# A nanobody against a Rhizobacter aldehyde-activating protein

The site on this aldehyde-activating protein, from an unclassified Rhizobacter, mixes hydrophobic side chains with charged ones and with exposed loop backbone. A binder has to cover the greasy parts without stranding polar groups away from water.

Target sequence: MHQGSCHCGAVRLTLPSTPEVATDCNCSLCRRIGGPWVYFEFGTVTIEGHPGSTEAYVQGDKTLRTIRCRHCGCVTHWEPIDVKAGARHGVHLGNFDPRLIASVRVRKFDGADTWKFLDE

Starting nanobody: QVQLQESGGGLVQPGGSLRLSCAASGSIASMYYVGWYRQPPGKQREWVATILSDGSTRYADSVKGRFAISRDNAKNTVYLQMNDLKPEDTAVYYCNAYSTESNSWGQGTQVTVSS

Modelled complex:
């Protein structure tokens, strides 16, 4: 089990499994907040401290909320605005032990222009 | 704020069944999801099963085919039917109801699988 948190510890996440692949997106928002992201089926990540200690940000096509700790500002995860079958959410790996990040295959995703992975 | 209360835990022999209930103080029909989690002795809390607002379900690999999550919106209750129980299913079981406005956890109910 992999546990991570925002810097101040108020928001905590536990992954349901070990991620093998993460996404490094270059869109306008992601280049500012970093990454990489791992995605899980919505409702499978244990989340504590949200929404009580968090704020949300909605932009672009307004399909996702980006969640950050209201105290320290760290972005912890994304969640869908409209929950449908197959819904997923993203977890910001910067909130986890660097050894987990080092063990995960990172794929570059061109969210800024082509909406395609750059290694394919 | 939605308050959650689990019930239905107990001592059961391997191969047995239990049905857990999670009763909510308010509407669960509009929650993004309601899920079951468990904490085995000396271990971290782990995800078990989730039912989404559209009725779709998800299961951890360790329980798939043995456990079934369901809900009754009229009673504001979510169930976890646990069949073919194994000693490794021994844990405190918690329910969790999640939306943009709340992330509520119950107090937990103990399930012990022992011969």
């Amino acid at each position: 089990m992999h546990q991570g948190s925002c810097h101040c510890g108020a928001v905590r996440l536990t992954l349901p499994s070990t991620p093998e692949v993460a996404t490094d997106c270059n869109c306008s928002l992601c280049r500012r907040i970093g990454g990489p992201w791992v995605y899980f089926e919505f409702g499978t990540v244990t989340i504590e401290g949200h929404p009580g200690s968090t704020e949300a940000y909605v932009q672009g096509d307004k399909t996702l909320r980006t969640i950050r700790c209201r105290h320290c500002g760290c972005v912890t995860h994304w969640e869908p605005i409209d929950v449908k079958a197959g819904a997923r959410h993203g977890v910001h790996l910067g909130n986890f032990d660097p050894r987990l990040i080092a063990s995960v295959r990172v794929r570059k995703f061109d969210g800024a222009d082509t909406w395609k992975f750059l290694d394919e | 704020q939605v308050q959650l209360q689990e019930s239905g835990g107990g001592l059961v022999q391997p191969g047995g069944s239990l049905r857990l209930s999670c009763a909510a103080s308010g509407s669960i029909a509009s929650m993004y999801y309601v899920g079951w989690y468990r904490q085995p002795p000396g271990k971290q809390r782990e995800w078990v099963a989730t039912i989404l607002s559209d009725g779709s379900t998800r299961y951890a690999d360790s329980v798939k085919g043995r456990f079934a999550i369901s809900r009754d919106n009229a009673k504001n209750t979510v169930y976890l039917q646990m069949n073919d129980l194994k000693p490794e299913d021994t844990a405190v079981y918690y329910c969790n109801a999640y939306s943009t406005e709340s992330n509520s956890w119950g107090q937990g109910t103990q399930v012990t699988v022992s011969s």

All structures and binding effects here are computed, and none comes from a laboratory measurement. Numbering is sequential along each chain and follows no antibody scheme. Each step modifies the running best.

## CDR2 at the target's Glu41

Step 1 is Arg58Gly. The binder's Arg58 forms a salt bridge with target Glu41, packs against Glu41 and Thr44, and hydrogen-bonds to the backbone of Phe42 and Ala87. With Arg58Gly in place, the binder is predicted to underperform the running best. Glycine holds no steady contact, and the loss of both charge pairing and backbone bonds is the likely cost. Arg58 stays.

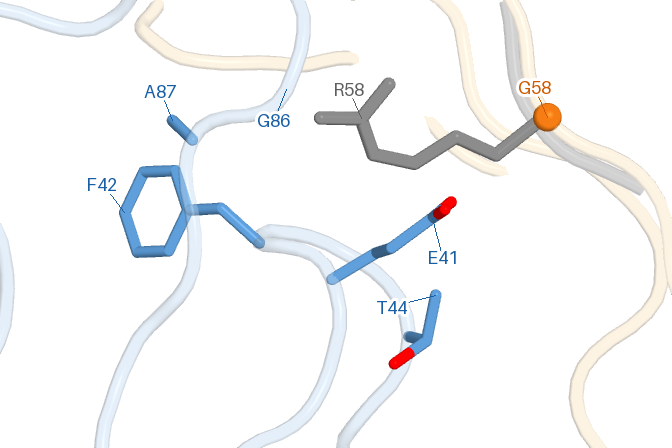
Arg58Gly near target Glu41, Phe42, Thr44 and Ala87, with the old side chain gray, the new one orange and target residues blue. These views use one predicted model apiece and draw its polar contacts as dashes; the description keeps to bonds found in a majority of the models.

## CDR3 along the target's His50 and Pro51

Step 2 is Asn103Thr, replacing a binder residue that hydrogen-bonds to the backbone of target Ile47 and His50. By the model's reckoning, the variant is a stronger binder, and it becomes the running best. Thr103 gives up those bonds and packs on target Pro51, as binder Tyr98 now does too, while some framework contacts drop away. Nonpolar contact with the proline ring may be worth more than the backbone bonds.

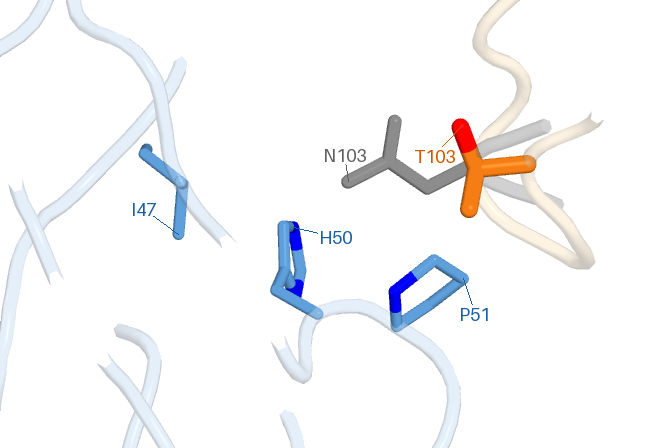
Asn103Thr beside target Ile47, His50 and Pro51.

Step 3, Thr103Met, replaces the threonine resting on target Pro51. It is expected to improve binding and is carried forward. Met103 only grazes target Ile47, His50 and Pro51, so the contacts do not explain the gain.

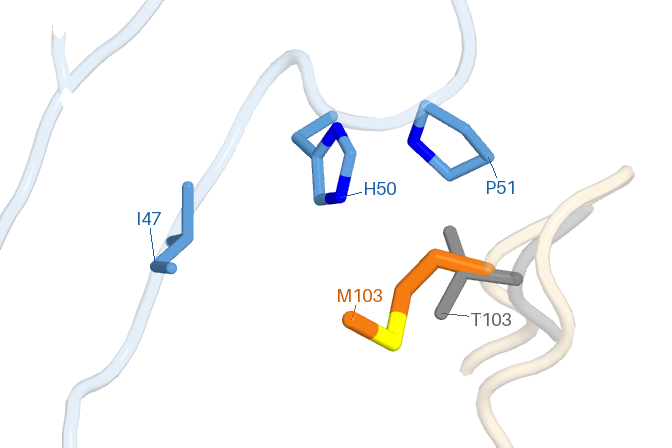
Thr103Met beside target Ile47, His50 and Pro51.

Step 4 is Ser102Asp, at a binder position that just brushes target Pro51. On a quick computational pass, it seems to hurt binding badly, and Ser102 stays. Aspartate makes the same faint contact. An unfavorable charge or an altered loop shape could be responsible, but the contacts show neither.

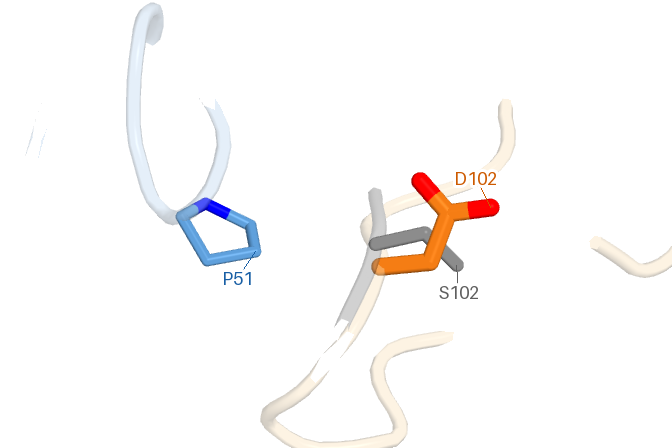
Ser102Asp next to target Pro51.

## CDR1 and CDR2 around the target's Val83

Step 5 pairs Tyr32Leu with Asp54Ser. Binder Tyr32 packs on target Phe42, Arg65 and Val83 and hydrogen-bonds to Arg65 and the Ile81 backbone, while binder Asp54 bonds to the target's Ala85 backbone. Predicted binding is better than that of the running best, and both substitutions are kept. Leu32 retains the hydrophobic contacts with Phe42 and Val83, and Ser54 packs on target Lys84. Binder Ser56 now rests on Ala85 and takes over the backbone bond. That relay may help, though neither substitution can be credited alone.

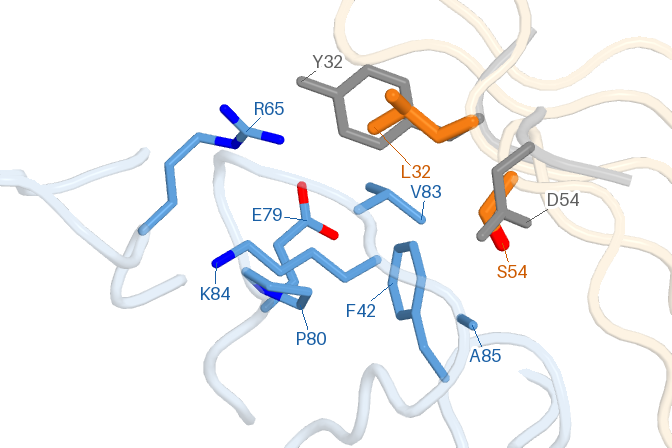
Tyr32Leu and Asp54Ser with target Phe42, Arg65, Val83, Lys84 and Ala85.

## The CDR3 and CDR2 margins

Step 6 is Met103Trp, where the methionine lightly touches target Ile47, His50 and Pro51. In the model, it probably leaves the binder holding the target less tightly, so Met103 stays. Trp103 packs on target Phe42, His50 and Pro51 and hydrogen-bonds to Glu79, but the pose shifts. Although some framework contacts appear, binder Thr50 loses target Gly43 and binder Trp47 loses target Pro16. The indole seems too bulky to fit without disturbing the rest of the interface.

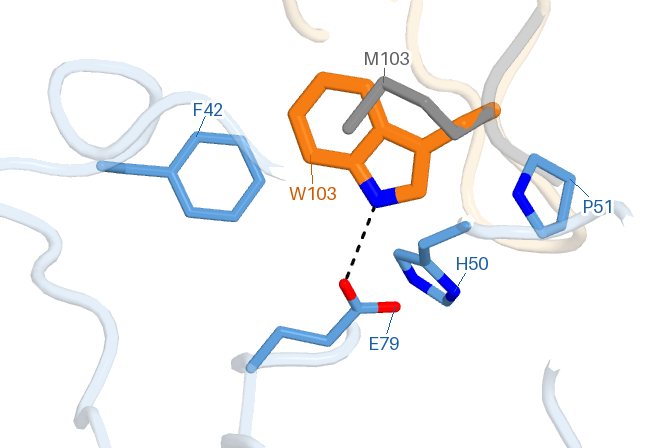
Met103Trp with target Phe42, His50, Pro51 and Glu79, the old binder laid onto the new pose.

Step 7, Glu101Asp, shortens a binder side chain that scarcely reaches target Pro51. With it in place, the binder is predicted to match the running best, and it is not adopted. Aspartate keeps the charge and the marginal contact, which probably explains the indifference.

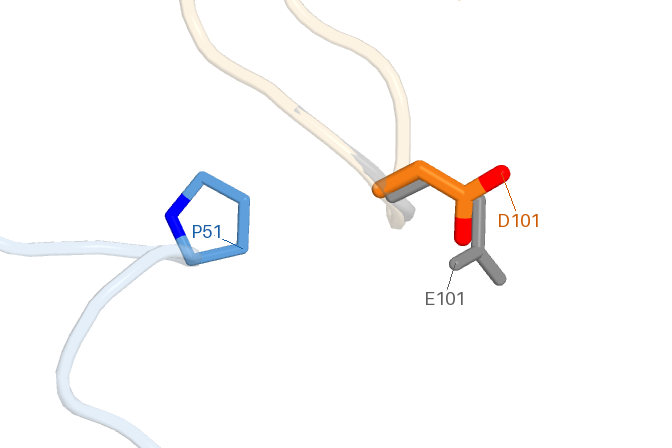
Glu101Asp next to target Pro51.

Step 8 is Ser53Lys, at a CDR2 serine that grazes target Val83. By the model's reckoning, the variant is as good a binder as the running best, which keeps Ser53. Lysine finds no lasting partner and presumably points into solvent.

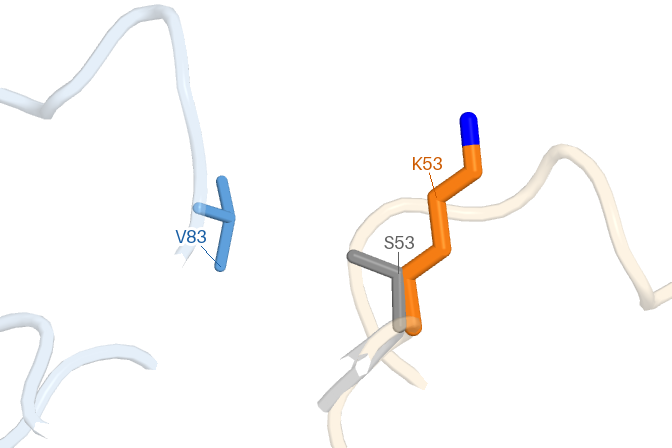
Ser53Lys near target Val83.

## CDR3 between the target's Phe42 and Glu79

Step 9 is Tyr98Lys. Binder Tyr98 packs on target Phe42, His50, Pro51 and Glu79, and hydrogen-bonds to His50 and Glu79. The substitution is expected to weaken binding and is dropped. Lys98 bonds to His50 and forms a salt bridge with Glu79, but the packing is gone. The charge pair apparently cannot make up for the ring.

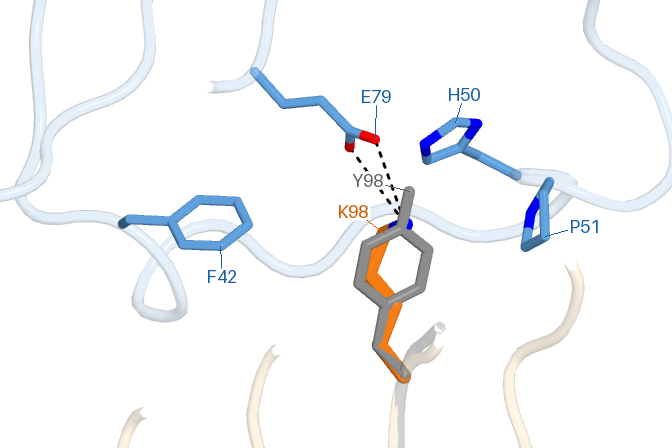
Tyr98Lys among target Phe42, His50, Pro51 and Glu79.

Step 10, Tyr98Leu, replaces the same tyrosine with its packing and hydrogen bonds. A quick pass through the model suggests that it hurts binding, and Tyr98 stays. Leu98 packs only on target Pro51. Taken with lysine, this suggests that the pocket wants a broad nonpolar surface and a polar tip together.

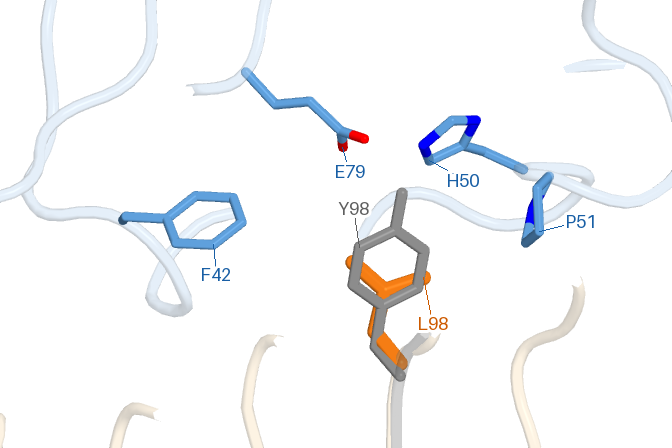
Tyr98Leu among target Phe42, His50, Pro51 and Glu79.

## Both flanks of the interface

Step 11 combines Ser54Asp and Met103Asn, restoring two starting residues. Binder Ser54 packs on target Lys84, and Met103 skims target Ile47, His50 and Pro51. Predicted binding is far worse than that of the running best, and both are discarded. Asp54 and Asn103 recover their backbone hydrogen bonds, but binder Ser56 loses target Ala85 and Tyr98 loses target Pro51. Those displaced contacts may matter more than the restored bonds.

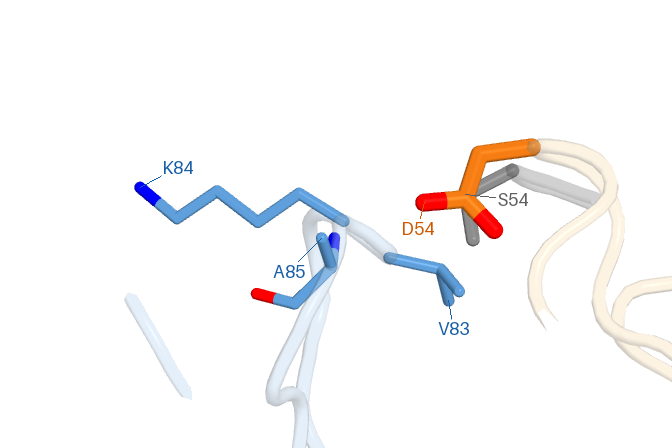
Ser54Asp beside target Val83, Lys84 and Ala85.

Step 12 makes Leu52Trp, Ser53Ile, Ser56Tyr and Met103Val. Binder Leu52 packs on target Phe42 and Val83, and Ser56 packs and bonds at Ala85; Ser53 and Met103 touch the target only faintly. The set probably leaves the modelled binder holding far less tightly and is dropped. No reliable pose emerges. Large rings may overcrowd CDR2, but no single substitution can be blamed.

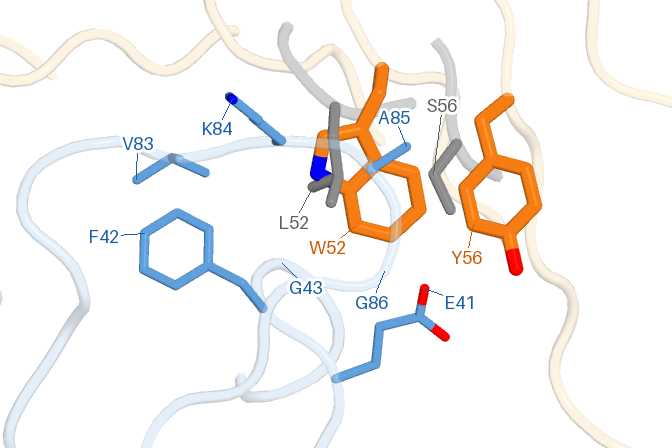
Leu52Trp and Ser56Tyr near target Phe42, Gly43, Val83 and Ala85.

Step 13 pairs Thr50Asn with Tyr98Phe. Binder Thr50 packs on target Gly43 and bonds to its backbone, while Tyr98 packs in its pocket and bonds to target His50 and Glu79. With both in place, the binder is predicted to underperform the running best by a wide margin, and neither is kept. The model cannot place it with confidence. Losing the tyrosine hydroxyl, disturbing the fit at Gly43, or both could be responsible.

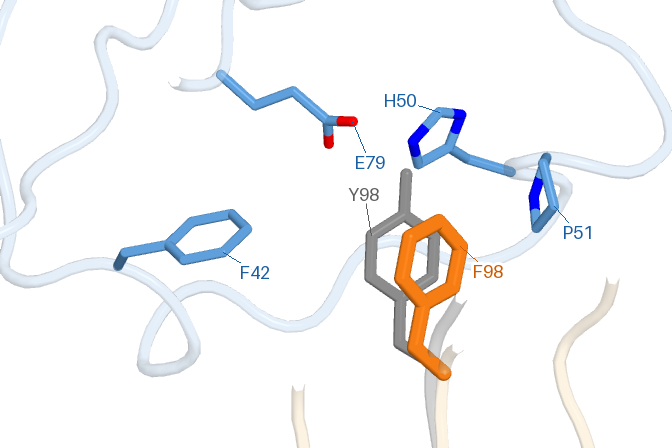
Tyr98Phe with target Phe42, His50, Pro51 and Glu79, the variant laid onto the earlier design's pose.

Step 14 makes Leu52Phe, Ser54Trp, Ser56Val and Met103Val. The outgoing CDR2 residues cover target Phe42, Val83, Lys84 and Ala85, and Met103 lies loosely by Pro51. By the model's reckoning, this is a much weaker binder, and it is set aside. Again the pose is uncertain. As in step 12, CDR2 gains bulk and loses the Ser56 hydroxyl, but both sets also carry Val103, so the cause remains open.

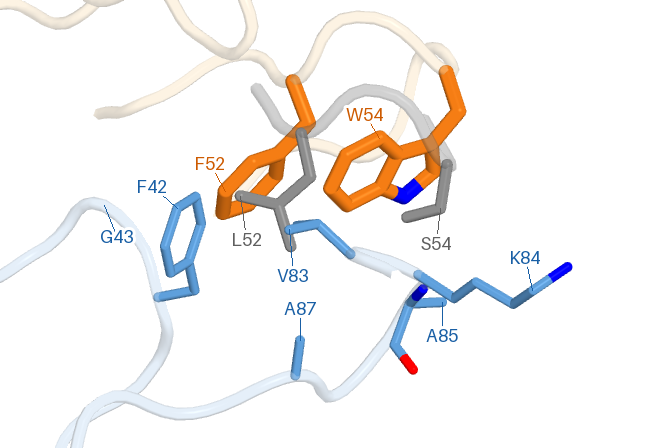
Leu52Phe and Ser54Trp near target Phe42, Val83, Lys84 and Ala85.

## Around the target's Arg65, Ile81 and Val83

Step 15 combines Ser53Ile, Ser99Asn, Thr100Phe and Glu101Asp. Binder Thr100 packs on target Arg65, Ser53 grazes target Val83, and Ser99 and Glu101 barely reach target Pro51. The set is expected to improve binding and becomes the running best. Phe100 spreads over target Arg65, Glu79 and Ile81, and Ile53 packs on Val83, which binder Leu52 relinquishes. Asn99 and Asp101 remain peripheral. The added hydrophobic coverage is the likeliest reason, although neither Phe100 nor Ile53 is tested alone.

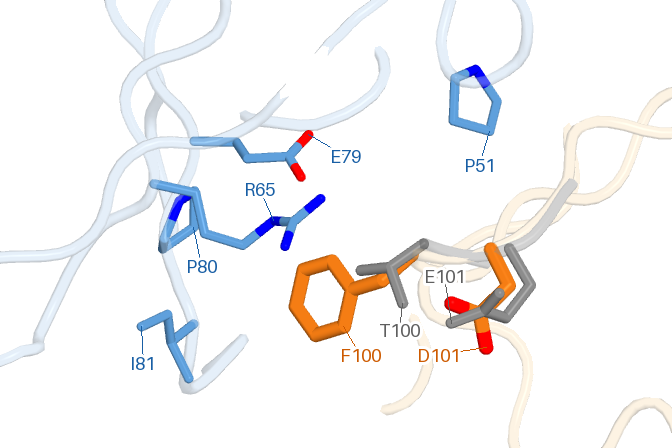
Thr100Phe and Glu101Asp with target Pro51, Arg65, Glu79 and Ile81.

Step 16 makes Leu32Asn, Arg58Leu, Phe100Thr and Met103Glu. Binder Leu32 packs on target Val83, Arg58 holds its salt bridge and backbone bonds around target Glu41, Phe100 covers Arg65, Glu79 and Ile81, and Met103 brushes the Pro51 loop. A quick computed pass suggests that the set hurts binding severely, and it is dropped. Asn32 packs on Phe42 and Val83, and Glu103 makes only glancing contact. Leu58 still packs on Glu41 and Thr44 but has no polar interactions, Thr100 reaches only Arg65, and binder Ser56 loses its bond to Ala85. These losses plausibly add up.

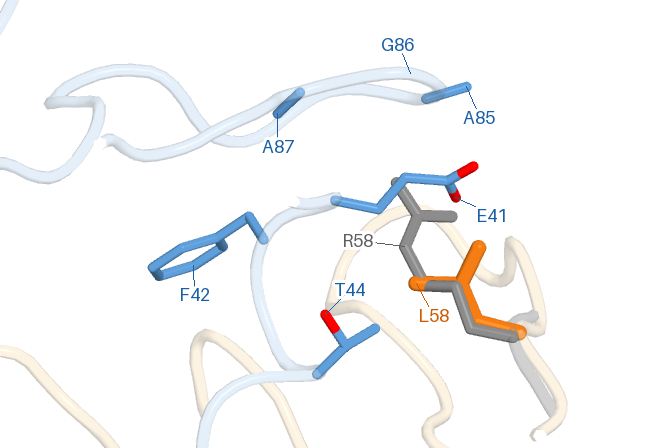
Arg58Leu near target Glu41, Phe42, Thr44, Ala85 and Ala87.

## The complete interface

The best design overall comes from step 15 and carries Tyr32Leu, Ser53Ile, Asp54Ser, Ser99Asn, Thr100Phe, Glu101Asp and Asn103Met. It is predicted to bind far better than the starting nanobody, with a confidently modelled interface.

Final sequence: QVQLQESGGGLVQPGGSLRLSCAASGSIASMLYVGWYRQPPGKQREWVATILISGSTRYADSVKGRFAISRDNAKNTVYLQMNDLKPEDTAVYYCNAYNFDSMSWGQGTQVTVSS

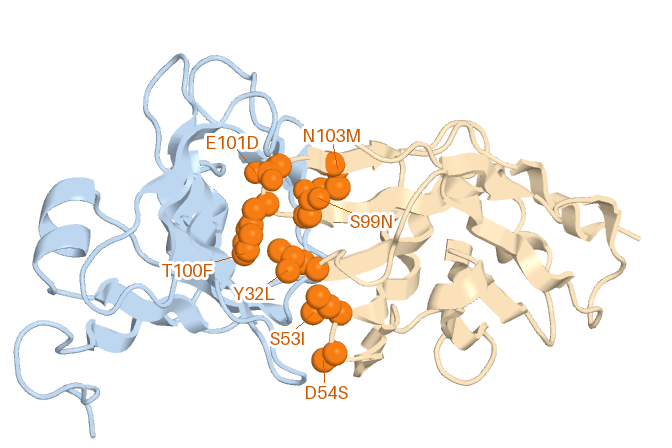
The whole final complex, with the target pale blue, the binder pale orange and side chains that differ from the start as orange spheres.

The predictions favor a binder anchored by Arg58, which pairs with target Glu41 and bonds to nearby backbone, and by Tyr98, which offers a ring to target Phe42 and Pro51 and a hydroxyl to His50 and Glu79. Binder Tyr33, Thr50 and Leu52 cover target Phe42 and Gly43. Around this core, the favored design has aliphatic residues at 32 and 53 against target Val83, an aromatic ring at 100 over Arg65 and Ile81, and small serines at 54 and 56 along Ala85. At binder position 103, methionine does best of those tried.

The predictions argue against replacing Arg58 or Tyr98, and against aspartate at 102 or tryptophan at 103. Less certainly, they disfavor large aromatics at 52, 54 and 56. Extra hydrogen bonds or contacts deserve caution when they displace those of neighboring residues.